# Shaping a minibinder against a MarR family regulator

The starting design is a 94-residue minibinder set against a MarR family transcriptional regulator from Anaerofustis stercorihominis. All structures and outcomes here are computed predictions, not measurements.

Target sequence: MKLPNYDNEHLIFGLFFMLSNKLQVLGDSFYEEITVKQWFVLVVIDTFKEEYPSLSDVAEMVGSSHQNVKQIVNKLTDKGYLQIVRDENDKRRSLIKMTDKCEKLQRDYKEKENEFMTNLFKGTKDEDLKNVVEVFLRLSDNIEEMKNE

Starting binder: GRAEFERRLRQYQRDIRDVSRALWRLYRSDLPAAEKFRRYRRVVRMAERVMATADPAFPVVDQLVLALRWVKARTLALRARRQAEREARARAGR

A model of the two together, with the target as the first chain:
Amino acid sequence: MKLPNYDNEHLIFGLFFMLSNKLQVLGDSFYEEITVKQWFVLVVIDTFKEEYPSLSDVAEMVGSSHQNVKQIVNKLTDKGYLQIVRDENDKRRSLIKMTDKCEKLQRDYKEKENEFMTNLFKGTKDEDLKNVVEVFLRLSDNIEEMKNE
Amino acid sequence: GRAEFERRLRQYQRDIRDVSRALWRLYRSDLPAAEKFRRYRRVVRMAERVMATADPAFPVVDQLVLALRWVKARTLALRARRQAEREARARAGR
């Protein structure tokens, strides 16, 4: 497909929102039990392993607000994928632990996740993807700098 | 073979956990910003070394986690550097 003669900055800016929405719709139907946003939070929590994270830890690592992450964690807890435990060393602090149900979900979808990524990037060239990553990192840096102004 | 692949995968997964642990412990530490900056840079390089050992057949989740840790470490390094610069300017103005 040939793109119209257009300002690529505005096109890319619009595509961020459109692709994010399309991926959420597609991904939500992919995991019958959880949404794509819930899945991503579970992925982040998994990386802490036996050093269970607090809500603040997850929010920082996800890159989302404390309130937004709290809502997602509460929903996952209600569904039985997460449980809240108290920190033995600081009883004012709550830690997030993955349940066996969650671990089973991740194992069951492993092959489908690999297939999803292959299909999503079908037809792309490695050189183009590298250029996209470089641009996205620059945009990420610019956004970080804008927060300090 | 399969046995070699599984050994490489287990090592890759261990290395990702080490990157994540290093980043998380550093983020939570009370170290001065200049020291945090230097250490975040080491985590970035650590993540890059692990990324170089990746295999397209490794699980997507593991590869995604590593990529996200690399980006986060890079962002936190940038944040720490700017904080260290602010602190240095404040000392110079005393």
């Amino acid at each position: 497909m040939k793109l119209p003669n257009y300002d690529n900055e505005h096109l890319i800016f619009g595509l961020f929102f459109m692709l994010s929405n399309k991926l959420q719709v597609l991904g939500d139907s992919f995991y019958e039990e959880i949404t794509v946003k819930q899945w991503f939070v579970l992925v982040v929590i998994d990386t802490f392993k036996e050093e269970y994270p607090s809500l603040s830890d997850v929010a920082e690592m996800v890159g989302s607000s404390h309130q937004n992450v709290k809502q997602i964690v509460n929903k996952l807890t209600d569904k039985g994928y997460l449980q809240i435990v108290r920190d033995e060393n600081d009883k004012r602090r709550s830690l997030i632990k993955m349940t066996d149900k969650c671990e089973k979900l991740q194992r069951d979808y492993k092959e489908k996740e690999n297939e999803f990524m292959t299909n999503l990037f079908k037809g792309t060239k490695d050189e183009d993807l590298k250029n996209v990553v470089e641009v996205f990192l620059r945009l990420s840096d610019n956004i970080e700098e804008m927060k300090n102004e | 073979g399969r046995a070699e692949f599984e050994r490489r995968l287990r090592q890759y997964q261990r290395d990702i956990r080490d990157v994540s642990r290093a980043l998380w412990r550093l983020y939570r530490s009370d170290l001065p910003a200049a020291e945090k900056f230097r250490r975040y840079r080491r985590v970035v390089r650590m993540a890059e070394r692990v990324m170089a050992t990746a295999d397209p057949a490794f699980p997507v989740v593991d590869q995604l986690v590593l990529a996200l840790r690399w980006v986060k470490a890079r962002t936190l390094a940038l944040r720490a550097r700017r904080q260290a610069e602010r602190e240095a300017r404040a000392r110079a103005g005393r």

Binder helix 1 lies against target F48, K49, E51 and D57. Helix 3 runs from target N114 and M117, past W39, F40 and T47, to the acidic D141 and E144. Each step mutates the parent sequence, meaning the best binder so far.

## Step 1: Y27H and L76N

Y27 in helix 1 packs against target E60 and M61, while L76 in helix 3 grazes E60. Do Y27H and L76N improve or worsen binding?

Prediction: Neither; the pair looks neutral, and the parent stays. H27 only brushes target D57 and E60, N76 has no steady contact, and binder R82 gains a salt bridge to target E145. The original contacts seem dispensable, unless that bridge compensates.

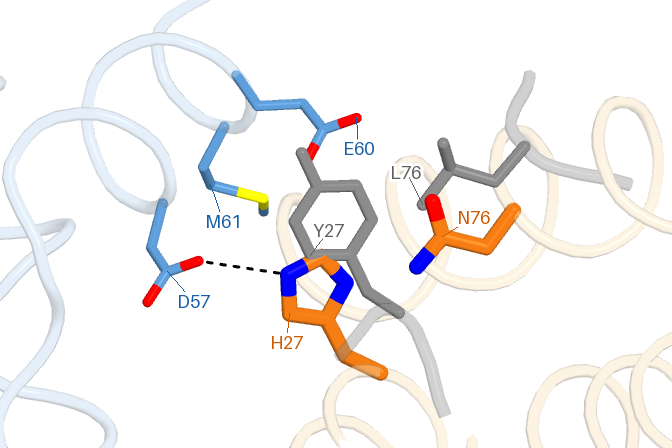
Y27H and L76N near target D57, E60 and M61, with old side chains gray, new ones orange and target residues blue. Throughout, dashed lines are the polar contacts of just the one model drawn; the description keeps to bonds found in a majority of the models.

## Step 2: R28A and L68M

R28 in helix 1 forms a salt bridge with target D57, close to the like-charged R93. L68 in helix 3 rests on target F40. Does this pair favor or disfavor binding?

Prediction: It strongly disfavors binding and is dropped. The binder has no reliable placement. Losing the bridge or disturbing the hydrophobic fit could be responsible.

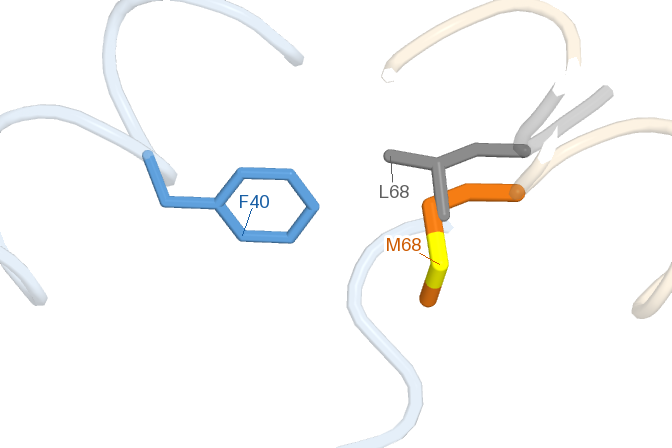
L68M beside target F40.

## Step 3: R21H and P59L

R21 in helix 1 lies against target E51, and loop residue P59 against target K110. Would this variant bind better or worse than the parent?

Prediction: Far worse, so the parent stands. H21 merely skims target F48 and K49, L59 still meets K110, and binder R82 bridges to target E145. Histidine may lack arginine's reach and charge, or the loop may need proline's rigidity.

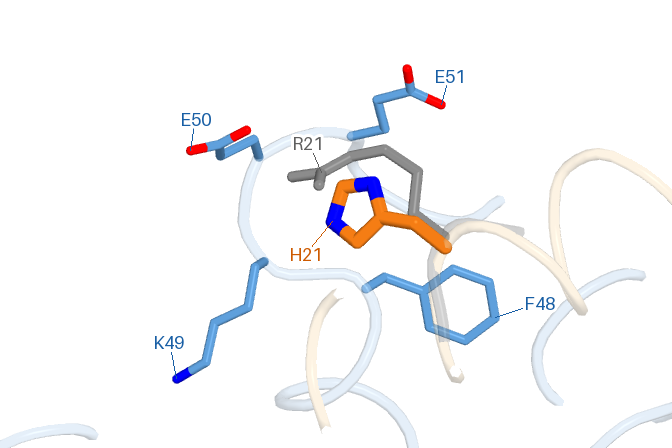
R21H with target F48, K49, E50 and E51.

## Step 4: A57G

Binder A57 sits in a loop with no lasting target contact. Does A57G improve or worsen binding?

Prediction: Neither, and it is not kept. Glycine makes no steady contact either, so the lost methyl group probably matters little.

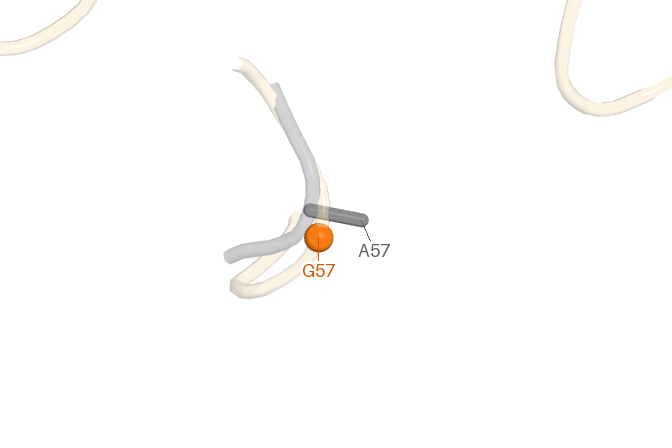
A57G, with no target residue close enough to draw.

## Step 5: F37H

F37 in binder helix 2 has no steady hold on the target. Does F37H favor or disfavor binding?

Prediction: It favors binding and enters the parent sequence. H37 also stays clear of the target, so contacts do not explain the gain.

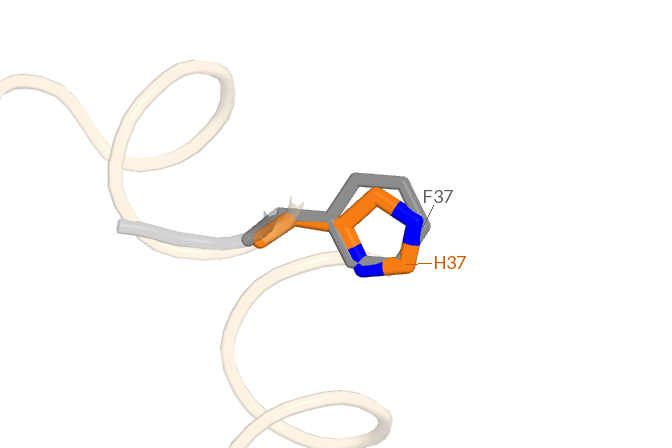
F37H, with no target residue near enough to show.

## Step 6: S20Y and L76R

S20 in helix 1 lightly touches target T47, as L76 in helix 3 does target E60. Would this variant bind better or worse?

Prediction: Much worse, and it is discarded. Y20 presses on target F48, R76 only grazes E60, and binder K72 loses its hydrogen bond to the E60 backbone. The bulky ring may shift the binder, though R76 could share the blame.

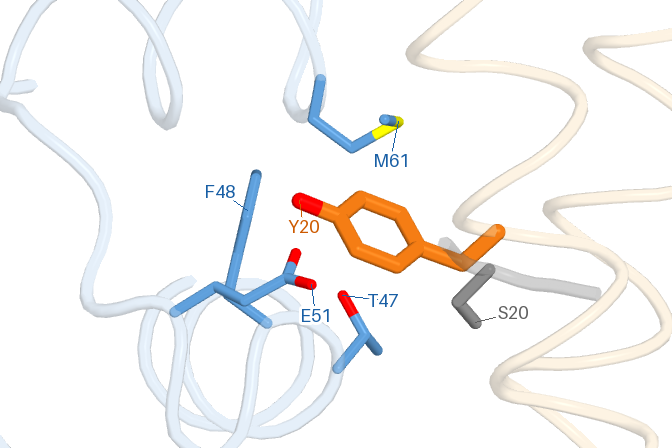
S20Y among target T47, F48, E51 and M61.

## Step 7: L78V and R79Y

In helix 3, L78 packs against target D141 and E144. R79 forms salt bridges with target E60 and E144, near the positive K147. Do these mutations improve or worsen binding?

Prediction: They worsen it and are left behind. V78 hardly reaches D141, Y79 has no steady contact, and binder V61 loses target V43. Lost charge pairing and reduced packing are both plausible causes.

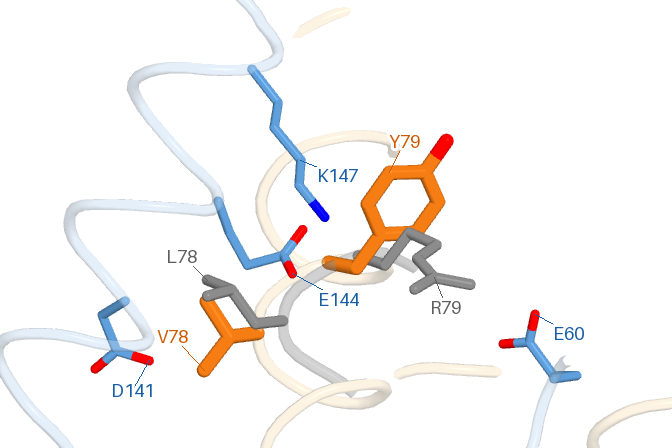
L78V and R79Y with target E60, D141, E144 and K147.

## Step 8: L78R

L78 again starts against target D141 and E144. Does arginine here favor or disfavor binding?

Prediction: It does neither, so leucine stays. R78 packs on D141 and forms a salt bridge with it, while binder R82 bridges to E144. The charge pairing may simply offset leucine's lost packing on E144.

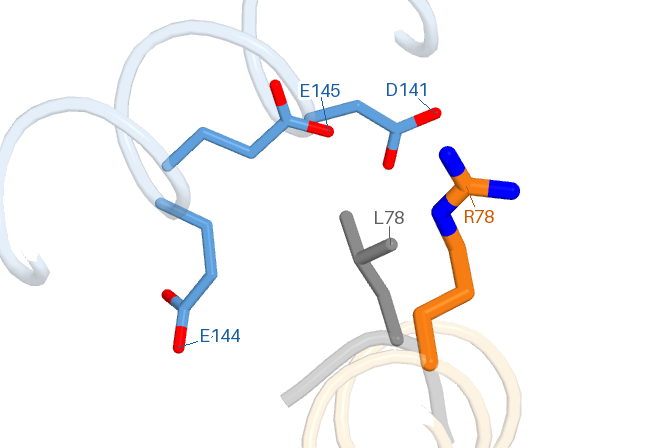
L78R beside target D141, E144 and E145.

## Step 9: S20G

S20 in helix 1 just brushes target T47. Would S20G bind better or worse than the parent?

Prediction: About the same, and serine remains. G20 has no lasting contact, while binder R69 gains a hydrogen bond to the T47 backbone. Serine's side chain apparently adds little in this parent.

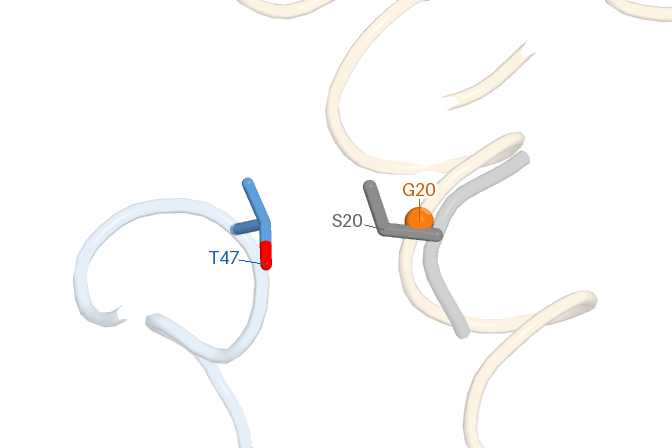
S20G near target T47.

## Step 10: T75K

In the current parent, T75 in helix 3 makes glancing contact with target S140 and E144. Does T75K improve or worsen binding?

Prediction: It worsens binding and is rejected. K75 lies along E144 but approaches target K147, and binder R21 loses a salt bridge to target E51. Repulsion between the lysines may outweigh the added packing.

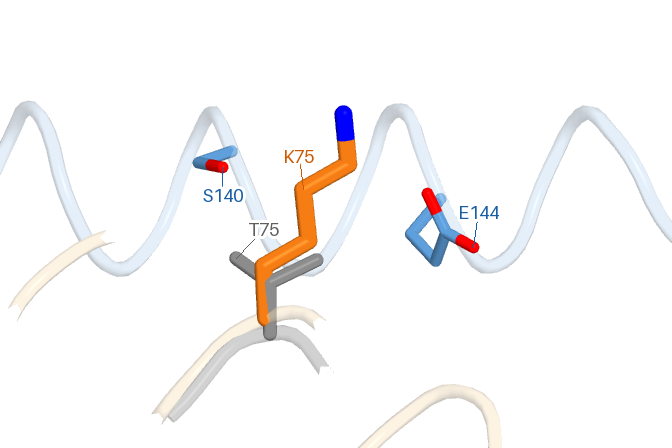
T75K beside target S140 and E144.

## Step 11: V65Q

V65 in helix 3 rests on target T47. Does V65Q favor or disfavor binding?

Prediction: It does neither, and valine stays. Q65 keeps the T47 packing and hydrogen-bonds to target D46 and the V43 backbone, but binder V61 loses V43. The new bonds may only repay that loss and the cost of removing water from the amide.

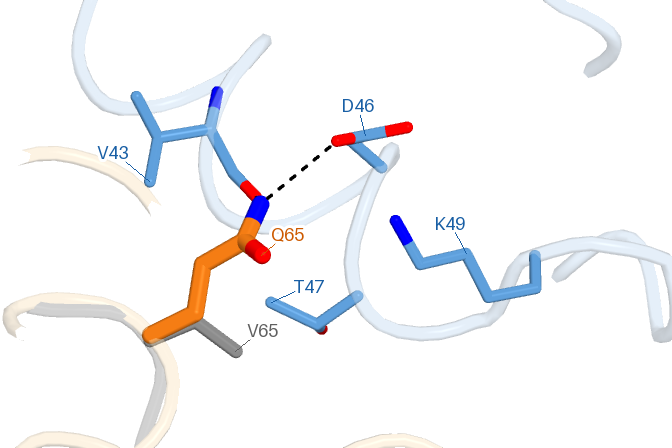
Q65 replacing V65 among target V43, D46, T47 and K49.

## Step 12: R28Y and R74E

R28 in helix 1 sits close to the like-charged target R93. R74 in helix 3 packs on target L137 and forms a salt bridge with D141. Would this variant bind better or worse?

Prediction: Far worse, so the parent holds. No dependable binding position emerges. E74 would probably repel D141, but this is also another pair that removes R28, and the effects cannot be separated.

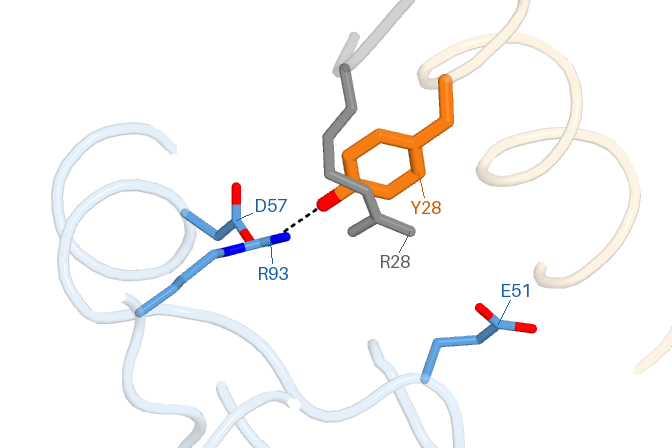
R28Y with target E51, D57 and R93.

## Step 13: K72Y and R82M

In helix 3, K72 packs against target E60 and M61, bonding to E60 through both a salt bridge and a backbone hydrogen bond. R82 lies on target E145 and hydrogen-bonds to its backbone. Do these mutations improve or worsen binding?

Prediction: They improve it, and both are carried forward. Y72 packs on M61 and hydrogen-bonds to its backbone, while M82 covers E145 and N148. Binder R86 gains a hydrogen bond to target N148, though R21 loses its bridge to target E51. Uncharged packing may suit these sites, but neither mutation can be credited alone.

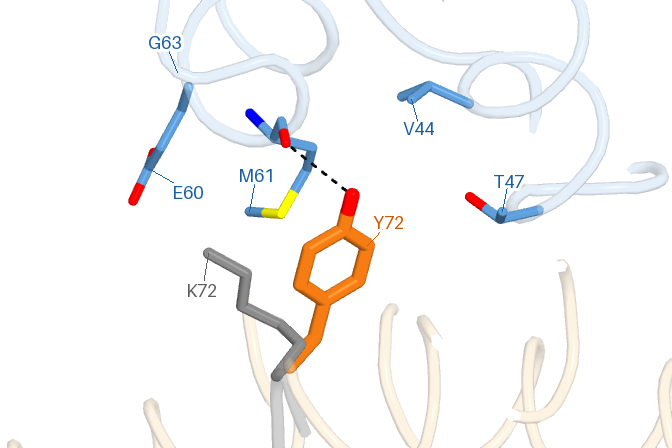
K72Y among target V44, T47, E60, M61 and G63.

## Step 14: R69L

R69 in helix 3 packs on target T47 and hydrogen-bonds to its side chain and backbone. Does R69L favor or disfavor binding?

Prediction: It favors binding and joins the parent sequence. L69 keeps only the packing, while binder R21 and R25 settle against target E51 and R28 forms a salt bridge with it. A compact hydrophobic side chain may let helix 1 seat more closely.

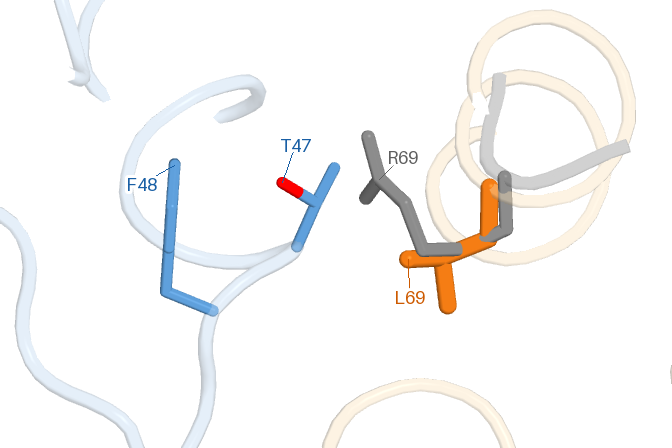
R69L beside target T47 and F48.

## Step 15: F58E and L69S

Loop residue F58 grazes target N114, and L69 rests on target T47. Would this variant bind better or worse?

Prediction: Worse, and it is set aside. E58 has no steady contact and S69 scarcely meets T47. Binder R21 slips off target E51, and V60 loses its backbone hydrogen bond to N114. Serine may be too small to cover T47, or glutamate may unsettle the loop.

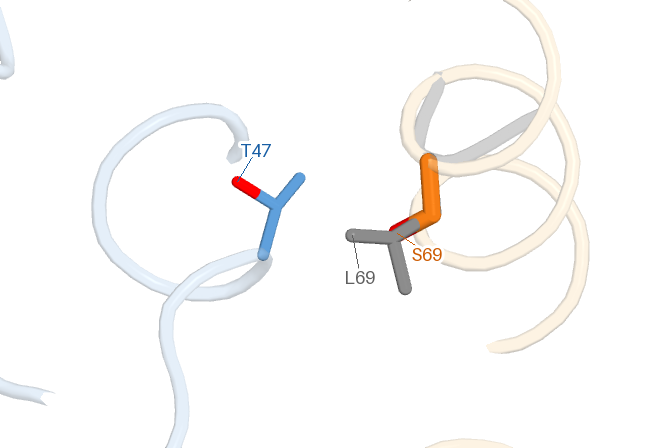
L69S next to target T47.

## Step 16: W24F

W24 in helix 1 packs against target F48, E51 and M61 and hydrogen-bonds to the T47 backbone. Does W24F improve or worsen binding?

Prediction: Neither; tryptophan is retained. F24 keeps the same packing partners without the hydrogen bond, suggesting that the aromatic surface matters more.

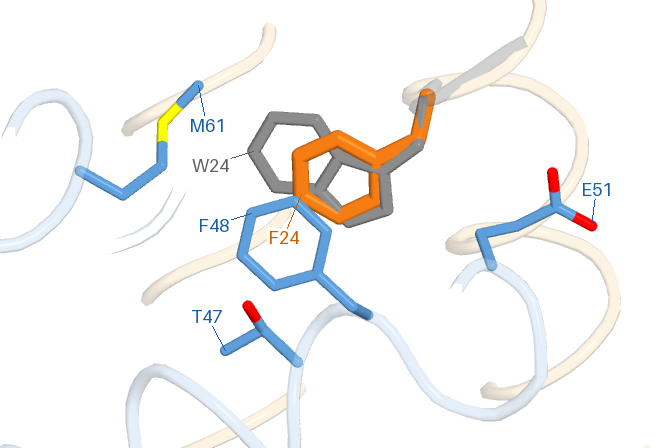
W24F among target T47, F48, E51 and M61.

## Step 17: S20T and L78I

S20 now hydrogen-bonds to the backbone of target T47 and F48 and lies against K49. L78 packs on target D141 and E144. Does this pair favor or disfavor binding?

Prediction: It strongly disfavors binding and is not adopted. T20 packs on F48 and K49 but loses the F48 hydrogen bond, I78 loses E144, and binder R17 leaves K49. Both new side chains branch near the backbone, which could crowd position 20 or shorten the reach of position 78.

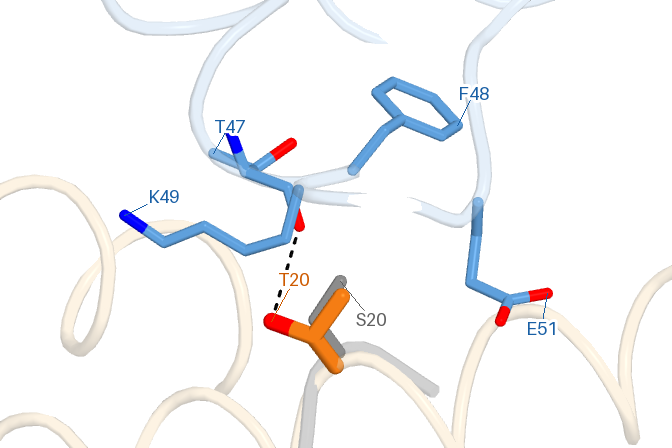
S20T with target T47, F48, K49 and E51.

## Step 18: R74H

R74 in helix 3 rests on target L137 and forms a salt bridge with D141. Would R74H bind better or worse?

Prediction: About the same, so arginine stays. H74 hydrogen-bonds to D141 and leaves L137. A polar partner for D141 may be enough.

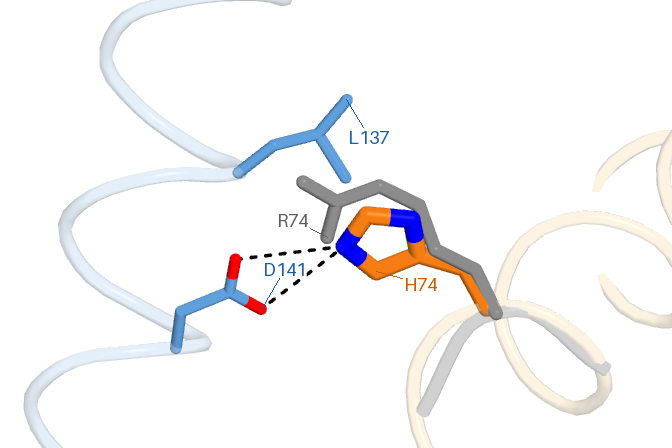
R74H beside target L137 and D141.

## What this target wants

The best design carries F37H, R69L, K72Y and R82M. It is predicted to bind far better than the start, with a confidently modelled interface.

Final binder: GRAEFERRLRQYQRDIRDVSRALWRLYRSDLPAAEKHRRYRRVVRMAERVMATADPAFPVVDQLVLALLWVYARTLALRARMQAEREARARAGR

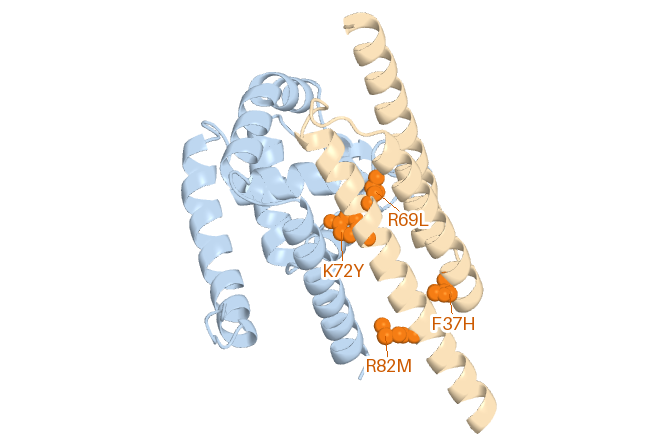
The final complex, with the target pale blue, the binder pale orange and side chains that differ from the start as orange spheres.

The predictions favor a hydrophobic face on helix 3. Binder L64, V65, L68 and L69 cover target W39, F40, V43 and T47, with leucine preferred to arginine at 69. V60 meets target N114 and M117, and W70 meets L137, though V60, L64 and W70 are untested. Y72 on target M61 and M82 near target N148 are favored as a pair, and H37 helps for reasons the contacts do not reveal.

On helix 1, the predictions support a small residue at 20, an aromatic ring at 24, and arginines at 21, 25 and 28 facing target E51 and D57. Toward the target's acidic D141 and E144, they support arginine or histidine at 74, leucine or arginine at 78, and arginine at 79.

The predictions disfavor lysine at 75, near target K147. Other warnings come only from paired mutations: enlarging S20, replacing R21, R28, P59, L68 or R79, and placing serine at 69, an acid at 58 or 74, or valine or isoleucine at 78. Extra hydrogen bonds or salt bridges alone do not ensure a predicted gain.